# Minibinder mutations at the interface with a Paramecium autophagy-related protein

The target is an autophagy-related protein from Paramecium.

Target sequence: MFQTKTKQKSFRELHTVQERQAIFKDKISHYPDMIPVILEKHPKSKIQHLNKQLYFLPQNIDIYFRMIQFRDTIKSTLQISSKQSLYFHIGNQVLPEDIKLADIYEKKKDSEDGFLYITFSDLEVFGFNSN

Starting binder sequence: SEFAGALARYLKIMLSQLPEIVRQHAIKELGEEKGEEIFQKLMEIKDSDEAMEEFVDSFSEKEQRDLLDFITVLAILHLGDENEQNN

In silico complex, binder last:
């Protein structure tokens, strides 16, 4: 049973498609050459939610290195021990270590609003329940 | 280089959006006198893509990586809107 006290509305629950499209258009004009990411807690994870959902990441970086730095920054923000594992997923698949952010953005961005949706979790794989 | 050009464009964004934070970082990394000097140079050249790329290209590979780390942390912390849980 999940704790409902820590459950927060997702970006899609907070905003209609039209609102998300407007947010995308506005933000992309201010942050050229950056990739817009929505980062949210995986529903089955026990880690607390982040206050901030919308992030902009440099497009032309080594995704593995930058995702590790991004992950470490998120761990610090959530006050998670440096020894605690944190994993990122796109859909139900863990983010590959060697993929470039630009390539995954092109392939996995939301077709309606343009954002790349990433979830974070304390579990690398949700094994027997991976969909 | 292509990497230095992208890095220069990101640095321009940070100078435009978060100039005081960039200034304080330069001071922290280089000391008050040198940090201020470098920051004022950056503000002078920020609107020239060529000058900004040349400036970044003058850094070692390690220094460019450190700059990217700094820019990435600033982007994570400061770019974009907060969600409904700001309270």

All structures and rankings here are computed predictions of the interface, and none has been tested by experiment.

## The faces of helices 1 and 5

Trial 1 introduces F3→A, Y10→H and V73→T into the starting binder, the initial parent, and ranks about the same. Binder Y10, in helix 1, hydrogen-bonds to the backbone of target D33 and Q59 and rests against D33, M34 and P58. Histidine loses the bonds but keeps the packing and extends it to target I61. In helix 5, the new threonine donates or accepts a hydrogen bond with target Q69, and binder L77 meets target T73. Position 3 has no stable contact either way. Gains and losses may cancel, and the parent stays.

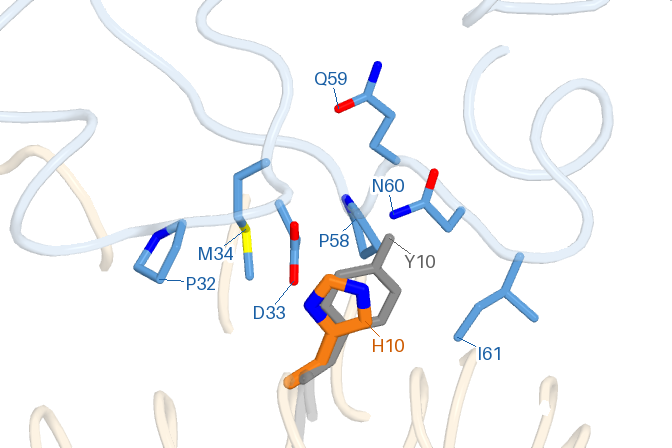
Y10→H beside target D33, M34, P58 and Q59, with the old side chain in gray, the new one in orange and target residues in blue. These views use one predicted model apiece and draw its polar contacts as dashes; the discussion ignores those that don't recur across predictions.

Trial 2 pairs I13→M with T72→V and leaves the ranking essentially unchanged. Methionine in helix 1 holds on to target Y31 while trading P32 for M34. Valine in helix 5 lies against target P58 and F65, whereas threonine lay against Q69. Both replacements offer nonpolar surface to largely nonpolar partners, which may be why they are tolerated. Neither is retained.

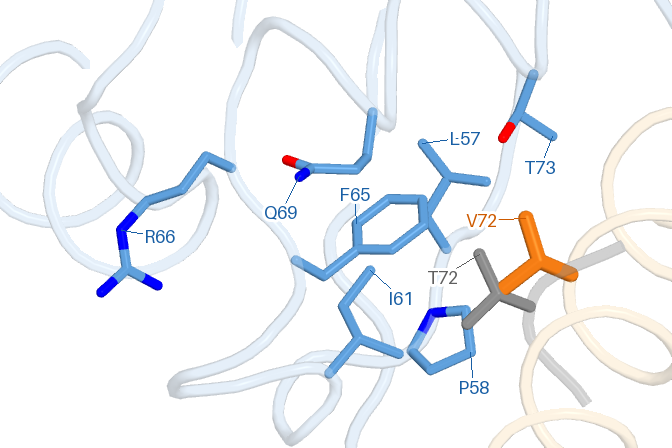
T72→V near target P58, F65 and Q69.

## Around target Y31

With Q17→H, D69→N and G80→P, trial 3 ranks better. Binder Q17, in helix 1, packed only against target Y31, while histidine also packs against H30 and hydrogen-bonds to its backbone. In the loop after helix 5, glycine merely grazed the target, but proline settles against K27, Y31, L54 and F56. The backbone of binder D81 also gains a hydrogen bond to target Y31. Proline plausibly both fills an aromatic, hydrophobic site and stiffens the loop. Binder N69 makes no lasting contact. This variant becomes the parent.

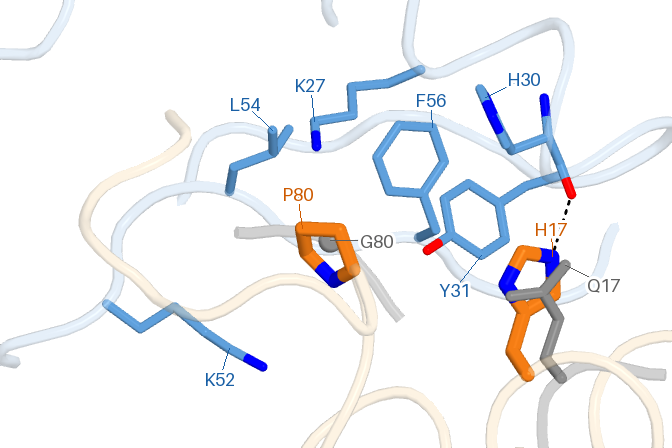
G80→P and Q17→H with target K27, H30, Y31, L54 and F56.

Trial 4 applies the reversions H17→Q and P80→G and ranks worse. Glutamine gives up target H30, glycine only brushes the proline's site, and the backbone bond from binder D81 to target Y31 disappears. Binder D81 now touches target K52, and Y10 loses target I61. Because N69 is still present, the earlier gain probably comes from H17, P80 or both. The parent keeps all three.

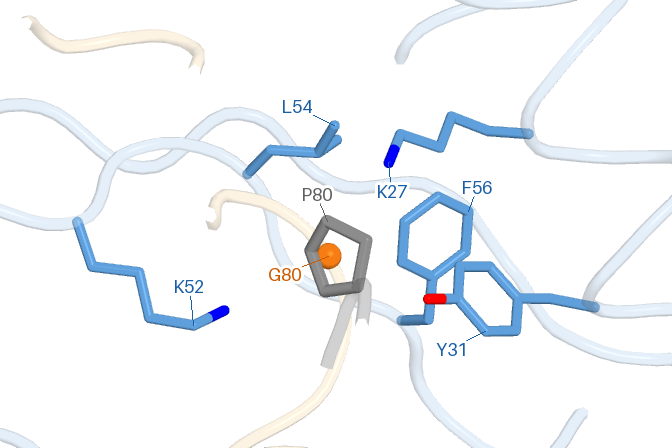
P80→G against target K27, Y31, L54 and F56.

## Helix 1, helix 5 and the adjoining loop

The combination of L7→F, R9→Y and L77→E in trial 5 ranks far worse, and no reliable bound arrangement emerges. In the parent's helix 1, L7 lightly touches target I61 and R9 forms a salt bridge with target D33. Binder L77, in helix 5, leans on target T77. The mutations add bulk, remove a charge pair and put an acid at a packing position. Any could be responsible, and the set is dropped.

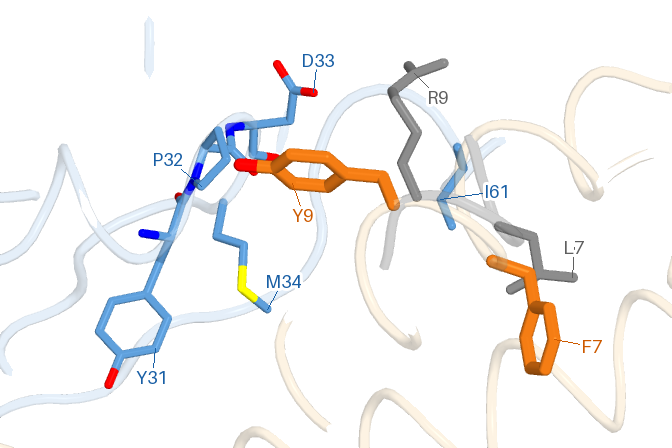
R9→Y and L7→F near target P32, D33 and I61, with the variant laid onto the parent's pose.

Trial 6 tests L7→Y with L79→Y and also ranks far worse, leaving the binder's placement uncertain. Binder L79, in the loop, normally packs against target Y31 and M34 while its backbone hydrogen-bonds to K52. Tyrosine may be too large or too polar there. However, position 7 again carries an aromatic ring, so the loss cannot be assigned to position 79 alone. The parent keeps both leucines.

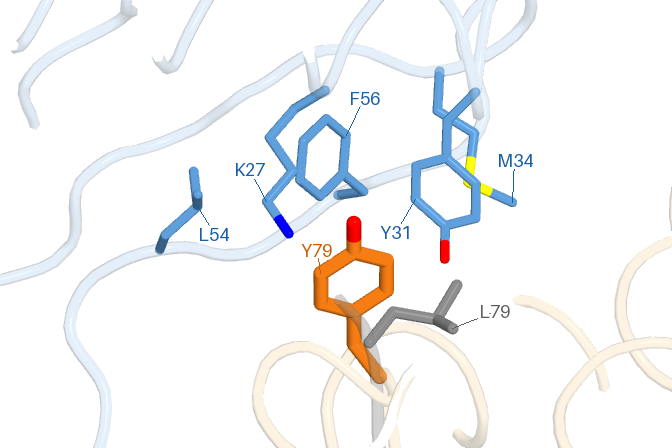
L79→Y among target Y31, M34, L54 and F56.

For trial 7 the mutations are I13→S, E82→Q and N86→D, and the design ranks worse. Binder I13 covers target Y31, P32 and M34, a patch that the small, polar serine hardly reaches. In the C-terminal tail, position 82 stays without a stable partner, while D86 brings a negative charge close to target D26. Lost packing and repulsion are both plausible causes, and the variant is set aside.

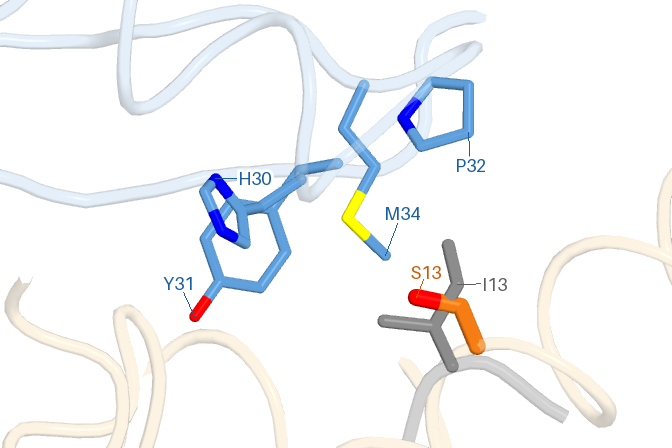
I13→S facing target Y31, P32 and M34.

Trial 8 changes helix 5 with L68→N and A75→R. It ranks far worse and yields no dependable model of the complex. Binder L68 had packed against target P58 and I61, a nonpolar surface that asparagine should suit poorly. Binder A75 had just touched target M34, K52 and F56, where a long cation could meet both crowding and a like charge. The two effects are not separated, and the parent stands.

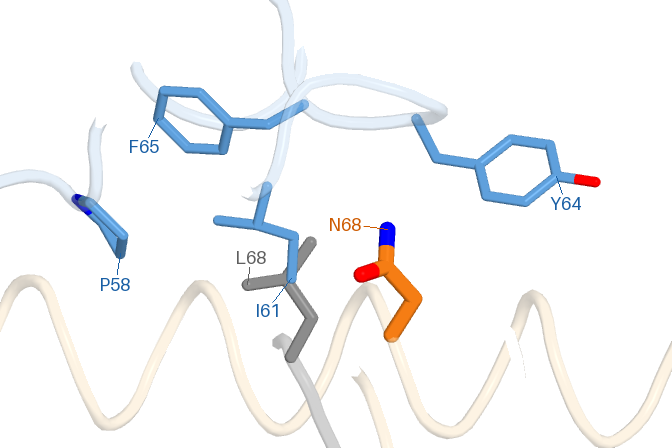
L68→N next to target P58, I61 and F65.

## Helix 5 and the tail

Trial 9 carries E61→Y, I71→Y and E82→Y and ranks far worse. The two helix 5 tyrosines find no steady partner, although binder I71 had grazed target P58. In the tail, where glutamate had no stable contact, Y82 packs against target F11, H15, I23 and L54 and hydrogen-bonds to H15 and, through backbone, to K27. The binder shifts, and its D81 engages target K52 and the backbone of Q53 and L54. Meanwhile binder Y10 loses its bonds to target D33 and Q59. The new tail contacts appear to come at the expense of the helix 1 interface, and the parent is unchanged.

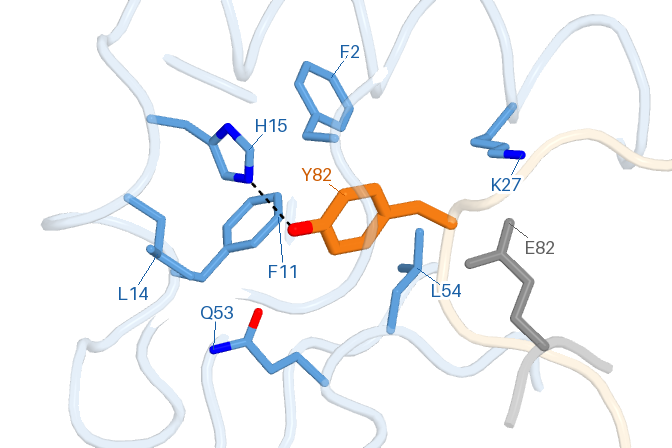
E82→Y with target F11, H15, K27 and L54, with the old binder laid onto the new pose.

E61→V, R65→Y and T72→Y, all in helix 5, make up trial 10, which ranks level with the parent. Position 61 remains out of contact, while Y65 reaches target D62 and Y64, which arginine did not engage. Binder Y72 keeps threonine's contact with target F65 and adds P58. In exchange, binder L68 loses target P58 and I76 loses target L57. The rings seem to redistribute packing without improving it, and they are not adopted.

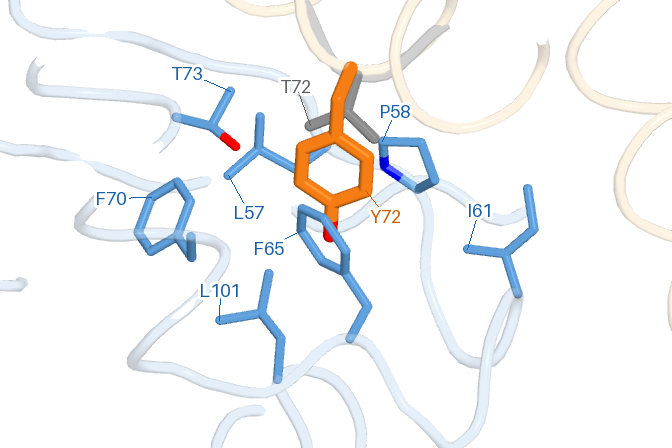
T72→Y beside target L57, P58 and F65.

## Target Y31 to M34 and the interface rim

Trial 11 shortens two binder side chains through I13→A and L79→A and ranks far worse, with no convincing docked structure. In the parent these residues converge on target Y31 and M34 from helix 1 and the loop. Alanine can still make backbone hydrogen bonds, so the loss of hydrophobic bulk is the likelier cause. The result points to the pair's importance without dividing it between them, and both original residues stay.

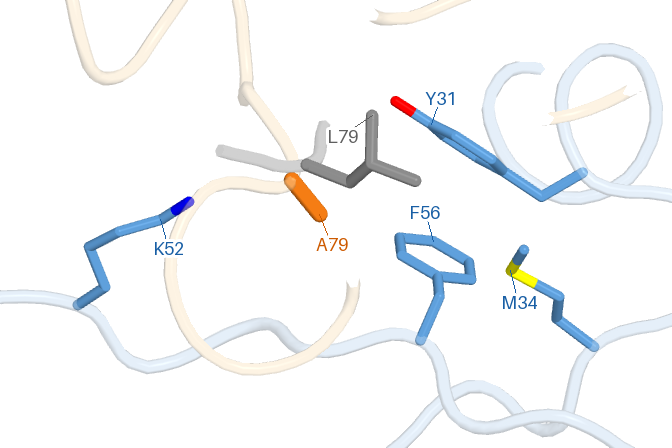
L79→A near target Y31, M34 and F56.

In trial 12, helix 1 receives R9→M, Y10→K and M14→Q. The variant ranks far worse and cannot be placed on the target with confidence. Methionine cannot replace the salt bridge to target D33, and lysine lacks the ring that lay across D33, M34, P58 and I61. Glutamine adds polarity where binder M14 skimmed target M34. Since histidine was tolerated at position 10, the ring may matter more than the hydroxyl, though neither trial isolates it. These mutations are discarded.

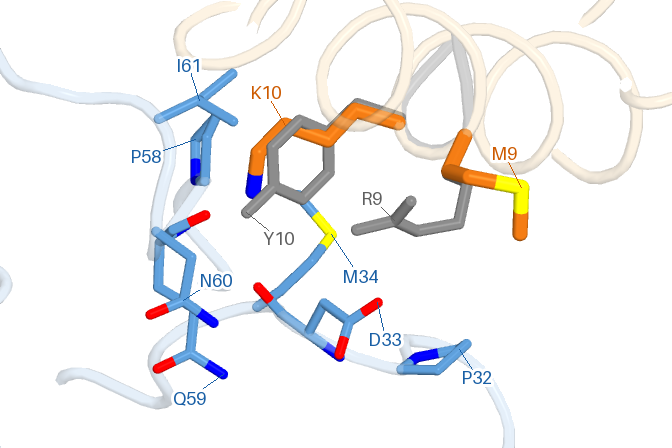
Y10→K and R9→M near target D33, M34 and P58, with the variant laid onto the parent's pose.

Trial 13, with R9→Y, R65→V and N87→Y, ranks worse. Tyrosine at position 9 exchanges the salt bridge to target D33 for a hydrogen bond to the backbone of P32. Its neighbors loosen too: binder Y10 stops packing on target D33, and I13 loses Y31 and P32. Positions 65 and 87 have no stable contacts before or after, which makes the loss of R9 the most likely explanation. The parent is retained.

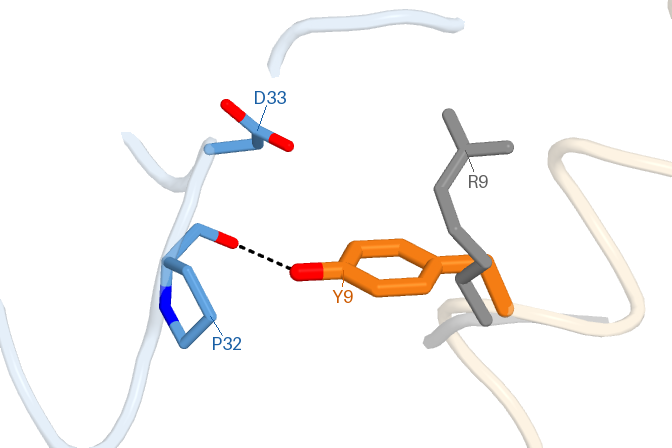
R9→Y opposite target P32 and D33.

Trial 14 combines F3→W, T72→S and N86→W and ranks worse. Binder F3, early in helix 1, packs against target I61 in this parent, and tryptophan does not maintain that contact. Serine gives up threonine's packing on target F65 and only skirts P58, R66 and Q69, while binder L68 loses target P58. In the tail, W86 newly reaches target I23, apparently too little to compensate. Nothing is carried forward.

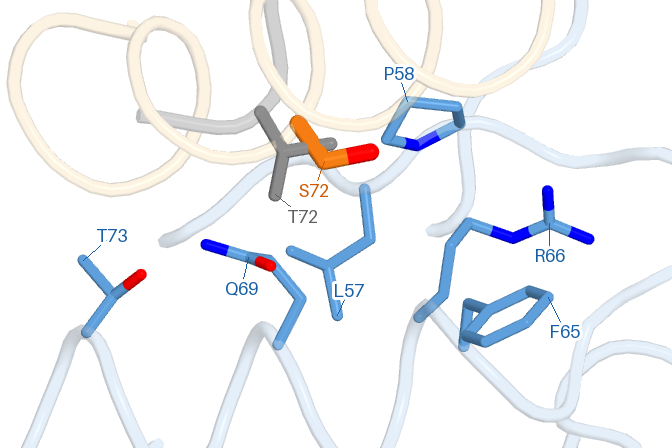
T72→S near target P58, F65, R66 and Q69.

## The tail and neighboring helices

Trial 15 makes the conservative mutations D57→E and E82→D and ranks better. Position 57, in helix 4, has no stable target contact with either acid. In the tail, D82 just reaches target K27, where E82 had no steady partner. An acid near a lysine is reasonable chemistry, but so faint a contact does not explain the gain. The variant becomes the parent.

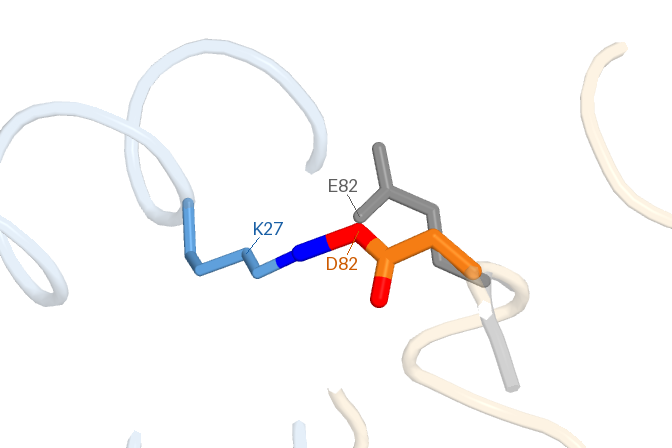
E82→D near target K27.

Trial 16 brings A6→Q, H17→F and A75→V and ranks far worse. In helix 1, Q6 packs against target N60, whereas alanine grazed I61. Phenylalanine keeps histidine's packing on target H30 and Y31 but cannot hydrogen-bond to the H30 backbone. Valine presses on target M34 and F56, which alanine only brushed. Binder E84 gains a salt bridge with target K27, but binder L79 loses target M34, L77 loses T77, and D81 loses its backbone bond to Y31. The missing histidine bond, or valine displacing the loop, could account for the drop. The parent stays.

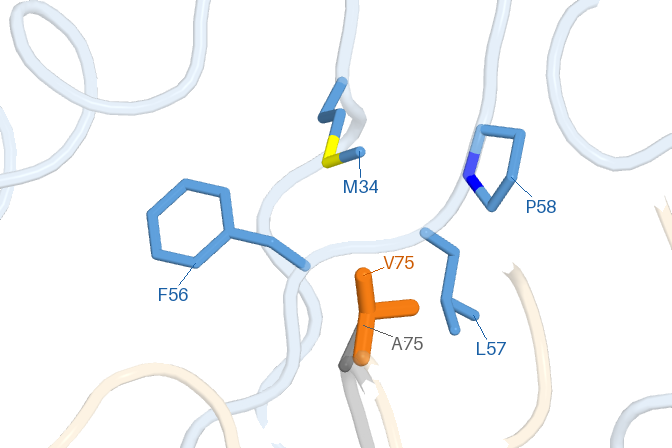
A75→V against target M34, F56 and L57.

## The final design

The best design is that of trial 15, carrying Q17→H, D57→E, D69→N, G80→P and E82→D. It ranks far better than the starting binder, and its interface is predicted with confidence.

Final binder sequence: SEFAGALARYLKIMLSHLPEIVRQHAIKELGEEKGEEIFQKLMEIKDSDEAMEEFVESFSEKEQRDLLNFITVLAILHLPDDNEQNN

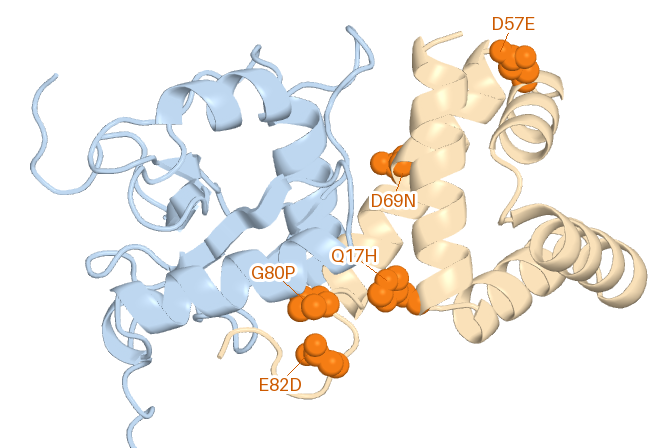
The whole final complex, with the target in pale blue, the binder in pale orange and side chains that differ from the start as orange spheres.

## What the predictions favor

The predictions favor hydrophobic cover of target Y31 and M34 by binder I13 and L79, with M14 alongside and methionine apparently acceptable at 13. They also favor H17 and P80 together: the histidine bonds to the backbone of target H30, and the proline sits against Y31, L54 and F56. Backbone hydrogen bonds from binder I76 and L79 to target K52, and from D81 to Y31, hold this region in the model.

Along helix 1, the preferred residues are arginine at 9 to pair with target D33, a ring at 10 over M34 and P58, and phenylalanine at 3 against I61. In helix 5, L68, I76 and L77 supply nonpolar packing, with I76 against target Y55, T73, I74 and T77. Position 72 appears to accept threonine, valine or tyrosine. The acids E57 and D82 are favored as a pair, for reasons that remain unclear.

Because mutations were tested in groups, the cautions are inferences. The predictions argue against aromatics at binder position 7, small residues at 13, alanine or tyrosine at 79, polar replacements at 68 and 77, and enlarging A75. They also discourage an acid near target D26, and bulky tail residues that gain contacts while helix 1 loses its own.